Designing a minibinder against an Fe-S oxidoreductase

How does a small helical protein grip a surface made mostly of loops? That is the problem posed by our site on an Fe-S oxidoreductase from Hyphomicrobiales. Greasy side chains sit among charges and exposed backbone, and a partner has to accommodate them all.

Here is the target, which may be one domain of the full protein: MSKETPCVAVCMIDPKTKLCFGCGRTLPEIARWHAMESAERLTLMALLPARMTEAGLRPIAGSPKRT

And here is the starting binder, 94 residues long: SDRREAERVLAEDPEVRRAFDGWMAANRNPGVSDDDFMRAQERFAMTTIRRHGANTFRAFARALVAEQYDDVEAFSPDIDRWVNYYADEVRAAQ

Folding the sequences together gives this model.
């Protein structure tokens, strides 16, 4: 299990924004996540909170319960 | 509870279970196309709403969020928007 993923198990895609409302990734990003270099994953993870805020999705304060 | 309701529906309704399993398989398959993923999600949502109502689909969404996140209520606006989108699709298809 990668420590560099913002999602734990299930992607639930908001059909209006096309973003996972749990993590903020798009389907292409989710699909290629395992093939990304670590630096690319970390860079993308840093962008997700702003993306979710601009899309009107969940505030980031509700962090995943996983370690 | 939302988890118990979701589990009961999966046990009692093979149509919903097939659609759920299809959506979960798409979730686990990084090779699935965007269109196929969205079709699997839509199929599960619309099958569940059509057969059991929007509140049952909401229970599924809440149960899935609760397995992954500490505060399900923080997701209520997102979950409600998601449920309403598919509920509108079901109404439009009738």
């Amino acid at each position: 299990m990668s420590k560099e993923t913002p999602c734990v198990a299930v992607c639930m895609i908001d059909p209006k924004t096309k973003l996972c409302f749990g993590c903020g990734r798009t389907l292409p990003e989710i699909a290629r996540w395992h093939a990304m270099e670590s630096a690319e994953r970390l860079t993308l993870m840093a962008l997700l909170p702003a993306r979710m805020t601009e899309a009107g999705l969940r505030p980031i304060a509700g962090s995943p319960k996983r370690t | 509870s939302d988890r118990r309701e979701a589990e009961r529906v999966l046990a009692e309704d093979p149509e919903v279970r097939r659609a759920f399993d299809g959506w979960m398989a798409a979730n686990r398959n990084p090779g699935v196309s965007d269109d196929d993923f969205m079709r699997a999600q839509e199929r599960f949502a619309m099958t569940t709403i059509r057969r059991h109502g929007a509140n049952t689909f909401r229970a599924f969404a809440r149960a899935l969020v609760a397995e992954q996140y500490d505060d399900v209520e923080a997701f209520s606006p997102d979950i409600d928007r998601w449920v309403n989108y598919y509920a509108d699709e079901v109404r439009a298809a009738q």

All the structures and effects that follow come from computation, and none from experiment.

At the outset, binder helices 2 and 4 meet the target around V10 and M12. Helix 3 lies against target I13 and L27, and helix 5 reaches target P15, F21 and R58. Each round mutates the best design so far and is judged against it.

Round 1 tries P30→K, D70→E and Y86→R, and the predicted effect is negative. The binder's two loop residues only graze the target to begin with, while Y86 in helix 5 rests on target P15. Losing that ring may matter, but the variant cannot be placed reliably, so its contacts are unknown.

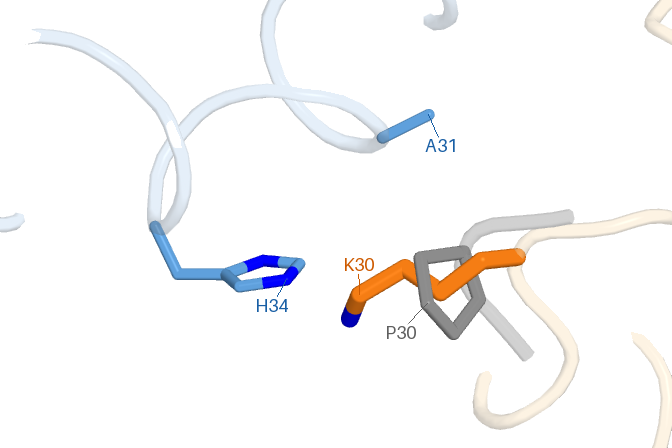
P30→K near target A31 and H34, with the old side chain gray, the new one orange and target residues blue. Throughout, dashed lines are the polar contacts of just the one model drawn; the text goes by what most predictions agree on, which may be fewer bonds.

Round 2 makes P30→F and A66→L, leaving predicted binding about the same. The phenylalanine settles against target A31 and H34, and the leucine's backbone hydrogen-bonds to target K65. Extra contacts need not bring a benefit, and neither mutation is kept.

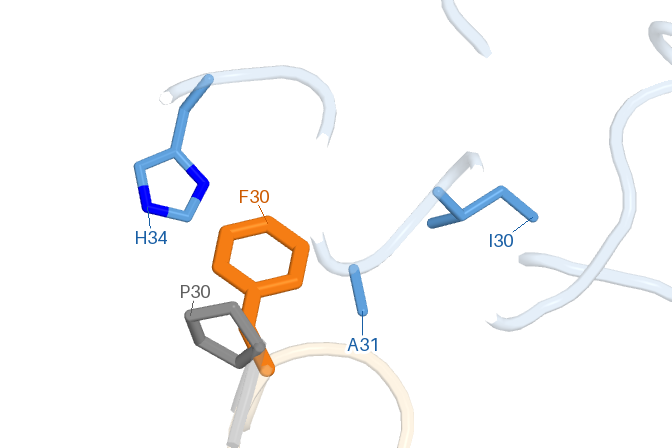
P30→F beside target I30, A31 and H34.

In round 3, M24→W, Q41→W and W82→F give a large predicted loss. Originally, binder M24 touches target V10, while binder Q41 and W82 both hydrogen-bond to the backbone of target I13. Two new tryptophans may crowd the interface, though no dependable structure emerges to show it.

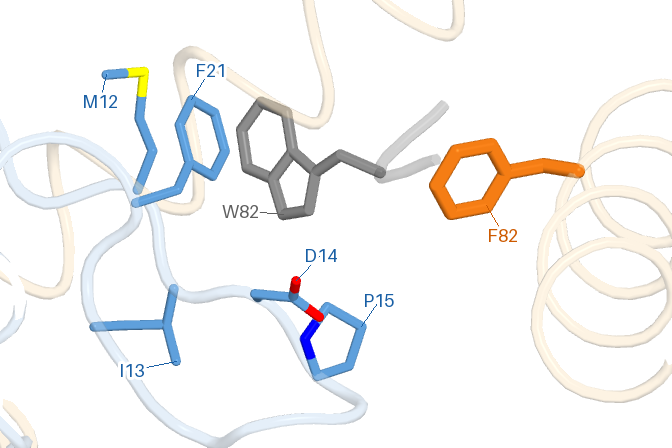
W82→F laid onto the earlier design's pose, with target M12, I13, P15 and F21.

Round 4 brings D34→S and D70→N, and the predicted effect is neutral. The shorter serine, in helix 3, nearly loses touch with target L27 and P28, and binder position 70 stays at the fringe. Neither acid seems essential, but we keep the starting design.

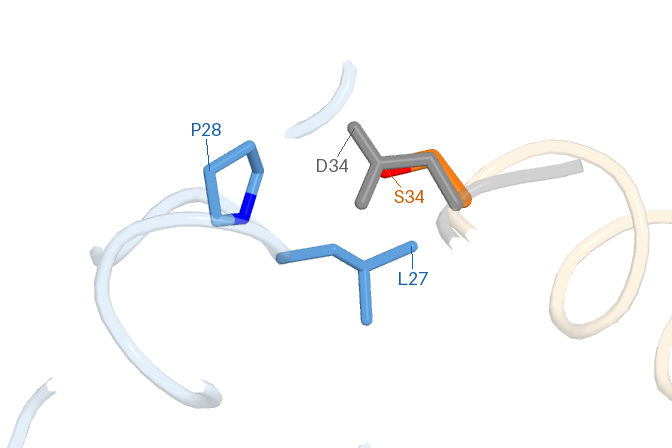
D34→S next to target L27 and P28.

With R81→I, Y85→E and Y86→W in round 5, predicted binding is weaker. Both tyrosines of helix 5 had leaned on target P15, and the arginine made only glancing contact. Glutamate may be a poor cover for a proline ring, but the variant's placement is too uncertain to say.

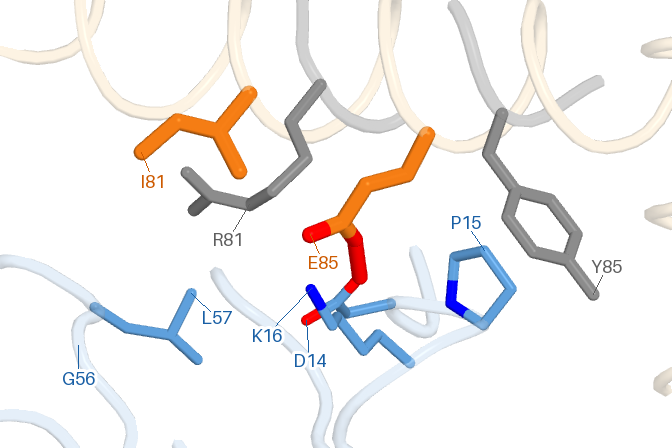
Y85→E and R81→I with target D14, P15, K16 and L57.

Round 6 pairs N27→F with Q68→D, for essentially no predicted change. The phenylalanine gives up a hydrogen bond to the backbone of target C11 and lies along target A9 to C11 instead. The aspartate bonds to the backbone of target A9, where glutamine had bonded to V10. These trades may cancel, and neither is retained.

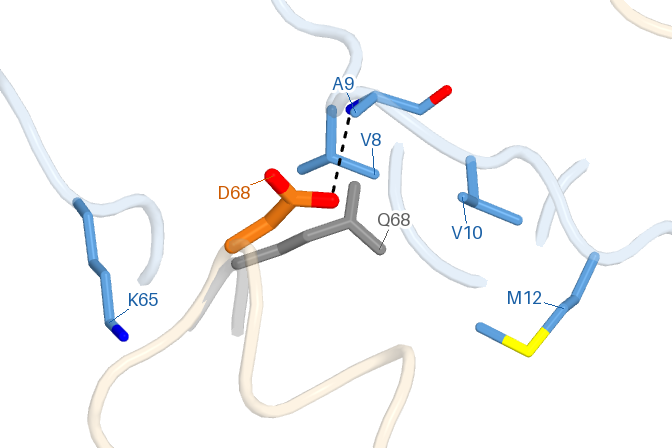
Q68→D among target V8, A9, V10 and K65.

Round 7 introduces M24→R, F37→P and Q41→D, and predicted binding is much weaker. Binder F37 had covered target C11, I13 and L27. There is no trustworthy model of the new complex, but proline removes that ring and tends to break helices, while the other mutations put charges beside target V10 and I13.

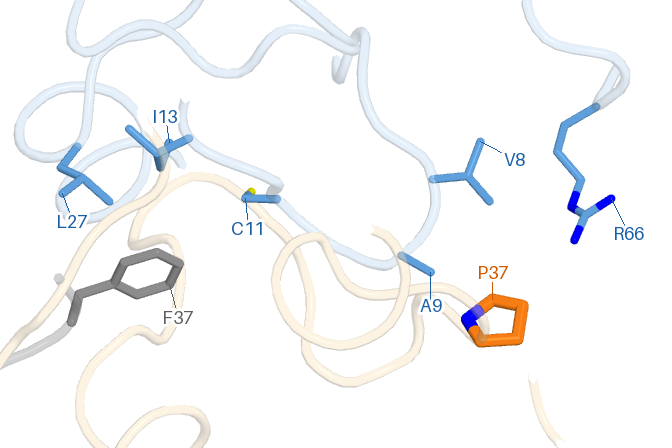
F37→P laid onto the earlier design's pose, with target C11, I13 and L27.

Round 8 changes helix 5 through A74→E, F75→H and D78→N, for a predicted gain. Where alanine hardly reached the target, E74 lies against target I60 and makes backbone-involving hydrogen bonds with target R58 and A61. The histidine leaves target F21 and R58 for I60. The asparagine keeps the bond to the backbone of target R58 and adds one to that of F21, plausibly because an amide can donate a hydrogen bond where a carboxylate cannot. All three are carried forward, and they share the credit.

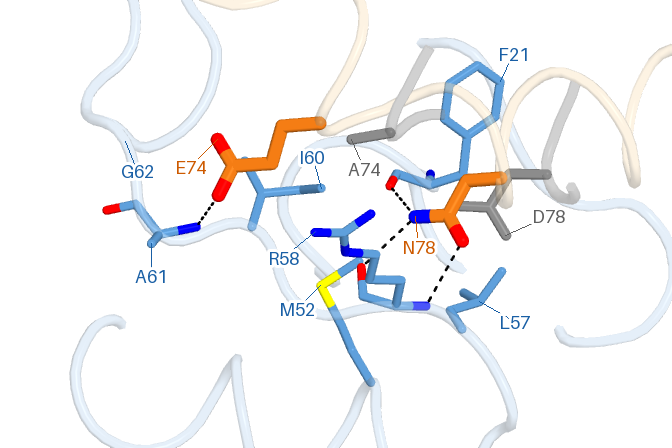
D78→N and A74→E with target F21, L57, R58, I60 and A61.

Next, round 9 tests A61→I and P77→V, and the result is a predicted loss. The isoleucine in helix 4 merely brushes target M12 and F21, and the valine meets target R58 just as proline did. The contacts do not explain this outcome.

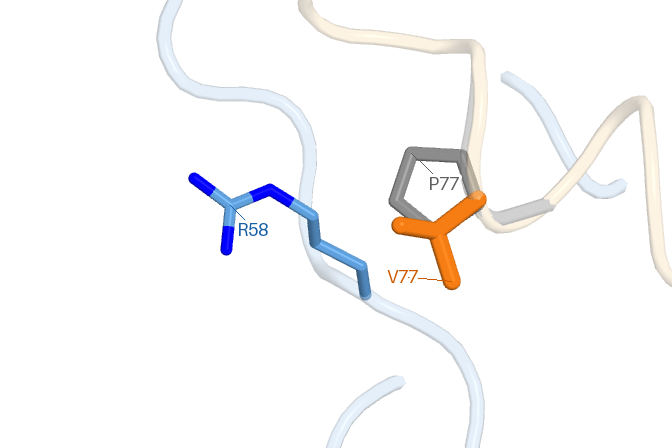
P77→V beside target R58.

Round 10 combines W23→F, E67→K and W82→F, and predicted binding is stronger. Binder F23 still covers target V10 and M12, and position 67 remains peripheral. Binder F82 loses the hydrogen bond to target I13 but now nestles against that residue as well as M12 and F21. Smaller rings may fit this patch better, which hints that the loss in round 3 came from the added tryptophans. All three mutations join the best design so far.

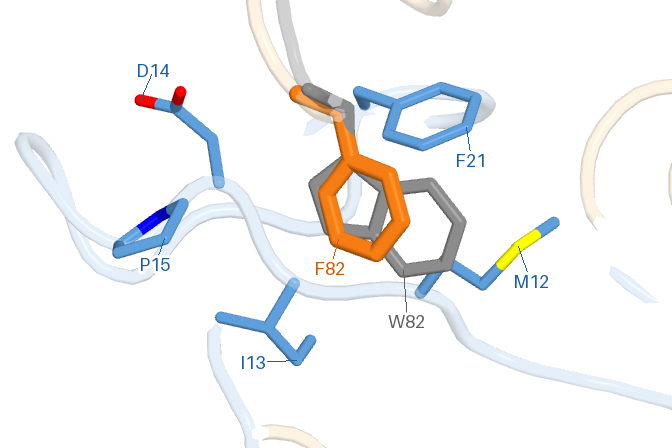
W82→F among target M12, I13, P15 and F21.

In round 11 we have A61→V and Y85→L, with a positive predicted effect. Valine makes real contact with target M12 and F21, perhaps filling a gap that alanine left and that isoleucine, in an earlier background, did not fit. Leucine takes over the tyrosine's contacts with target P15 and K16. Nearby, binder R81 moves from target A55, G56 and L57 to D14. Both mutations are kept.

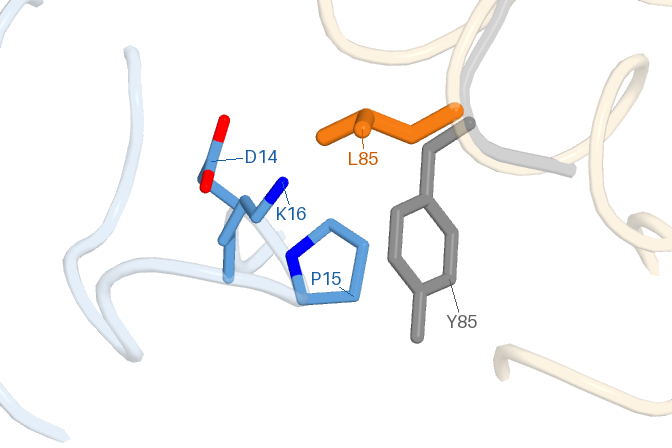
Y85→L with target D14, P15 and K16.

Round 12 makes Q41→I and D70→Q, and the predicted loss is large. Isoleucine still touches target I13, but its hydrocarbon side chain cannot hydrogen-bond to the backbone there. Binder position 70 stays against target K65. The missing bond is a likely culprit, although binder Y69 and E74 also lose hydrogen bonds.

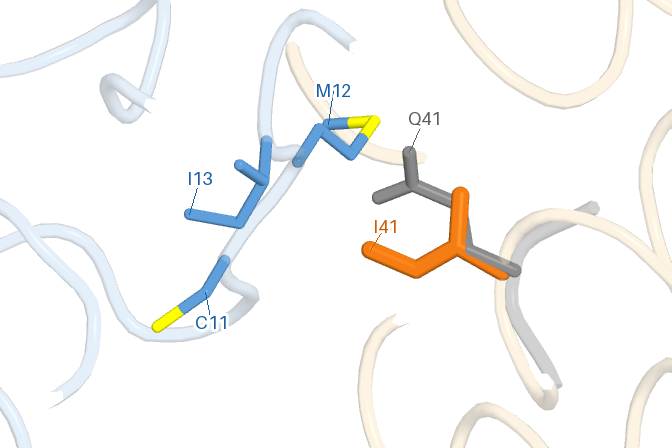
Q41→I beside target C11, M12 and I13.

Round 13 tries L64→W, Q68→W and N78→T, and predicted binding is far weaker. Binder position 64 still meets target V10 and M12. Binder W68 finds new neighbours but forfeits hydrogen bonds to target V10 and K65, and the shorter T78 loses those to target F21 and R58. Bulk appears to be a poor substitute for these polar links.

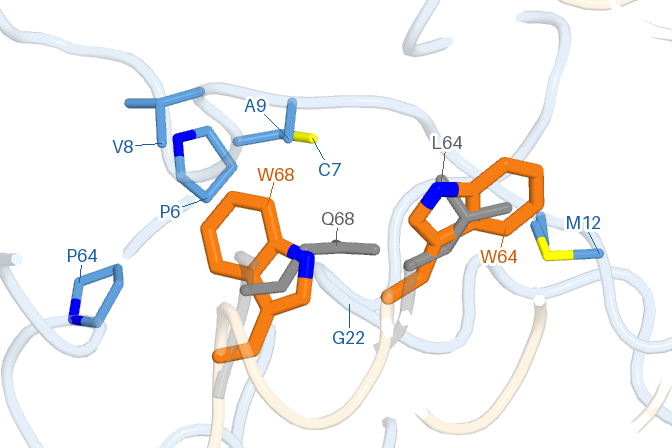
Q68→W and L64→W, with the old binder laid onto the new pose, near target V8, A9, M12, G22 and P64.

For round 14, the mutations are A59→K, K67→E and E74→K, and the predicted effect is negative. The first two positions have little or no contact either way. Binder E74, however, had hydrogen-bonded to target R58, A61 and G62, whereas lysine only skims that loop. A carboxylate can accept bonds from backbone NH groups and lysine's amine cannot, which may account for the difference.

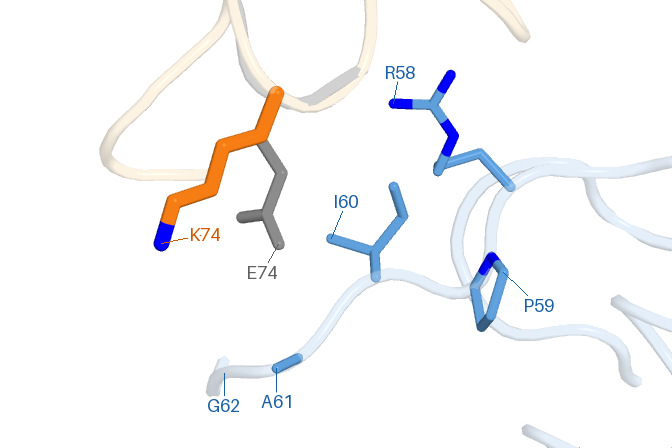
E74→K along target R58 to G62.

Round 15, with F37→Y, E74→M and F82→Y, yields a predicted loss. Binder Y37 gains a hydrogen bond to the backbone of target C11 as binder N27 loses its own, and Y82 keeps the same neighbours as phenylalanine. Methionine, like lysine before it, lets go of the loop around target I60, again suggesting that the glutamate matters.

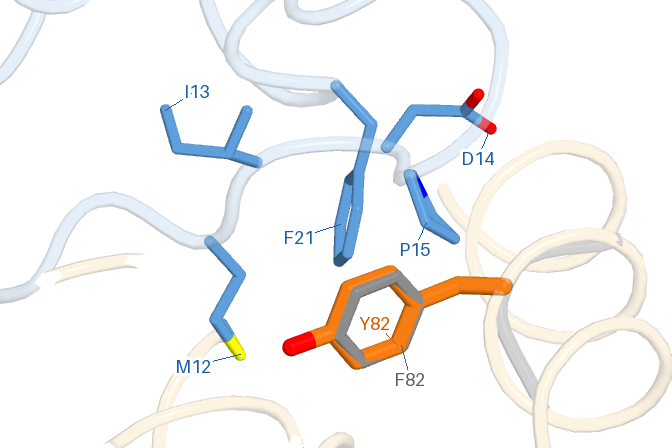
F82→Y among target M12, I13, D14, P15 and F21.

In round 16, D34→E, L64→Q and E73→K have a strongly negative predicted effect. Binder E34 keeps target L27 but loses P28, and position 73 gives up a faint contact with target R58. Glutamine remains against target V10 and M12, so a polar amide now occupies a greasy spot. That may be costly, though this round does not isolate it.

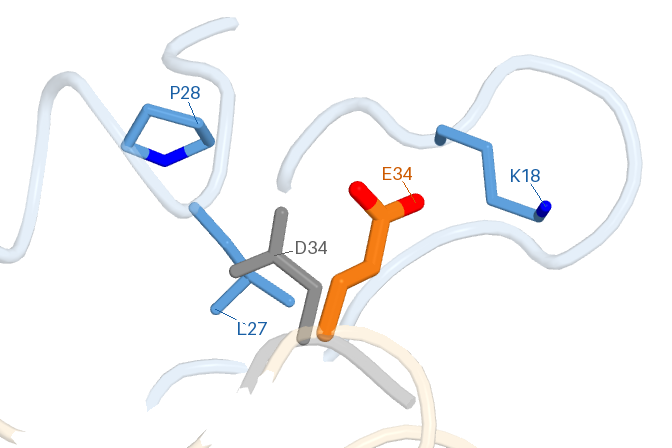
D34→E near target K18, L27 and P28.

Round 17 pairs Q41→F with I79→L, for a large predicted loss. Leucine preserves the contact with target F21. Phenylalanine abandons target I13, hydrogen bond included, for M12, and binder N27 loses its bond to target C11. Once more, suspicion falls on removing the glutamine.

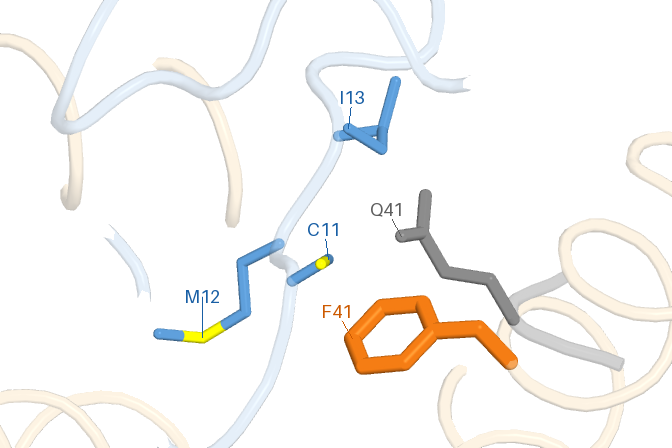
Q41→F with target C11, M12 and I13.

Round 18 introduces V61→Y, L64→M and K67→Q, and predicted binding becomes much weaker. Methionine retains target V10 and M12, and binder position 67 is still marginal. Tyrosine keeps target M12 but loses F21, as does binder V65. Perhaps the ring is too large and displaces helix 4.

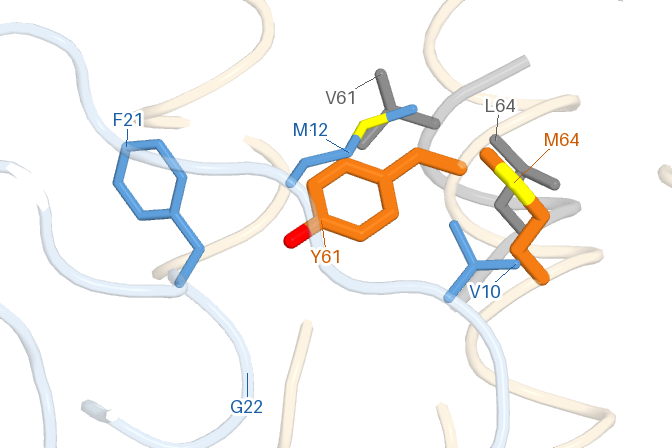
V61→Y and L64→M with target V10, M12, F21 and G22.

Round 19 tests N27→W, Y69→T and N78→F, and the outcome is a large predicted loss. The old side chains hydrogen-bonded to the target backbone, N27 at C11, Y69 at P6, and N78 at F21 and R58. Their replacements all touch the target but make none of those bonds. Fresh contacts around target M12 apparently do not compensate.

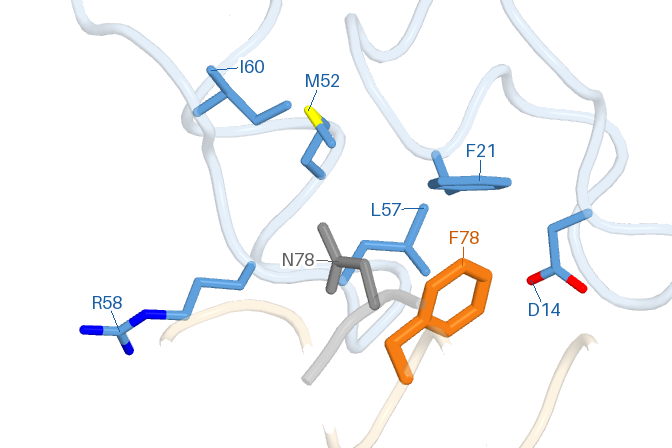
N78→F among target D14, F21, L57 and R58.

The best design overall is therefore the one from round 11, with predicted binding much stronger than at the start. It carries W23→F, A61→V, E67→K, A74→E, F75→H, D78→N, W82→F and Y85→L, and its interface is modelled with confidence.

Its sequence is: SDRREAERVLAEDPEVRRAFDGFMAANRNPGVSDDDFMRAQERFAMTTIRRHGANTFRAFVRALVAKQYDDVEEHSPNIDRFVNLYADEVRAAQ

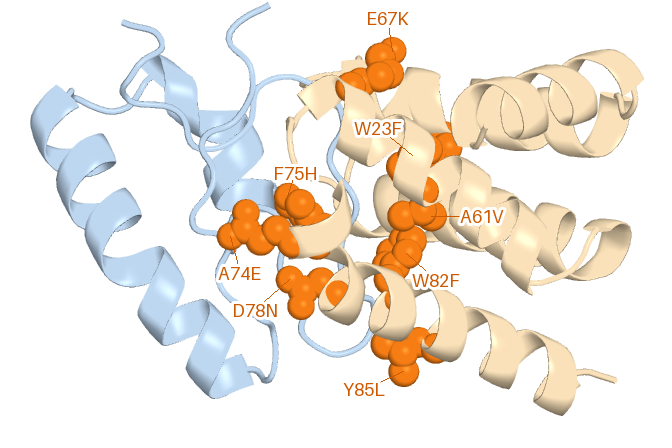
The whole final complex, with the target pale blue, the binder pale orange and side chains that differ from the start as orange spheres.

So what does this target want? The predictions favor nonpolar side chains of moderate size over target V10, M12 and F21, supplied by binder F23, V61, L64 and F82. Binder F37 extends that cover to target I13 and L27, and binder L85 and Y86 to target P15. They also favor polar groups that reach the target's exposed backbone, above all glutamine at binder position 41, glutamate at 74 and asparagine at 78.

Because the mutations came in groups, these assignments are inferences. Still, the predictions argue against trading those three polar residues for hydrophobic ones, putting large rings at binder positions 41, 61 or 64, or placing proline in helix 3. They favor a binder that covers the greasy side chains snugly while keeping its hydrogen bonds to the loops' backbone.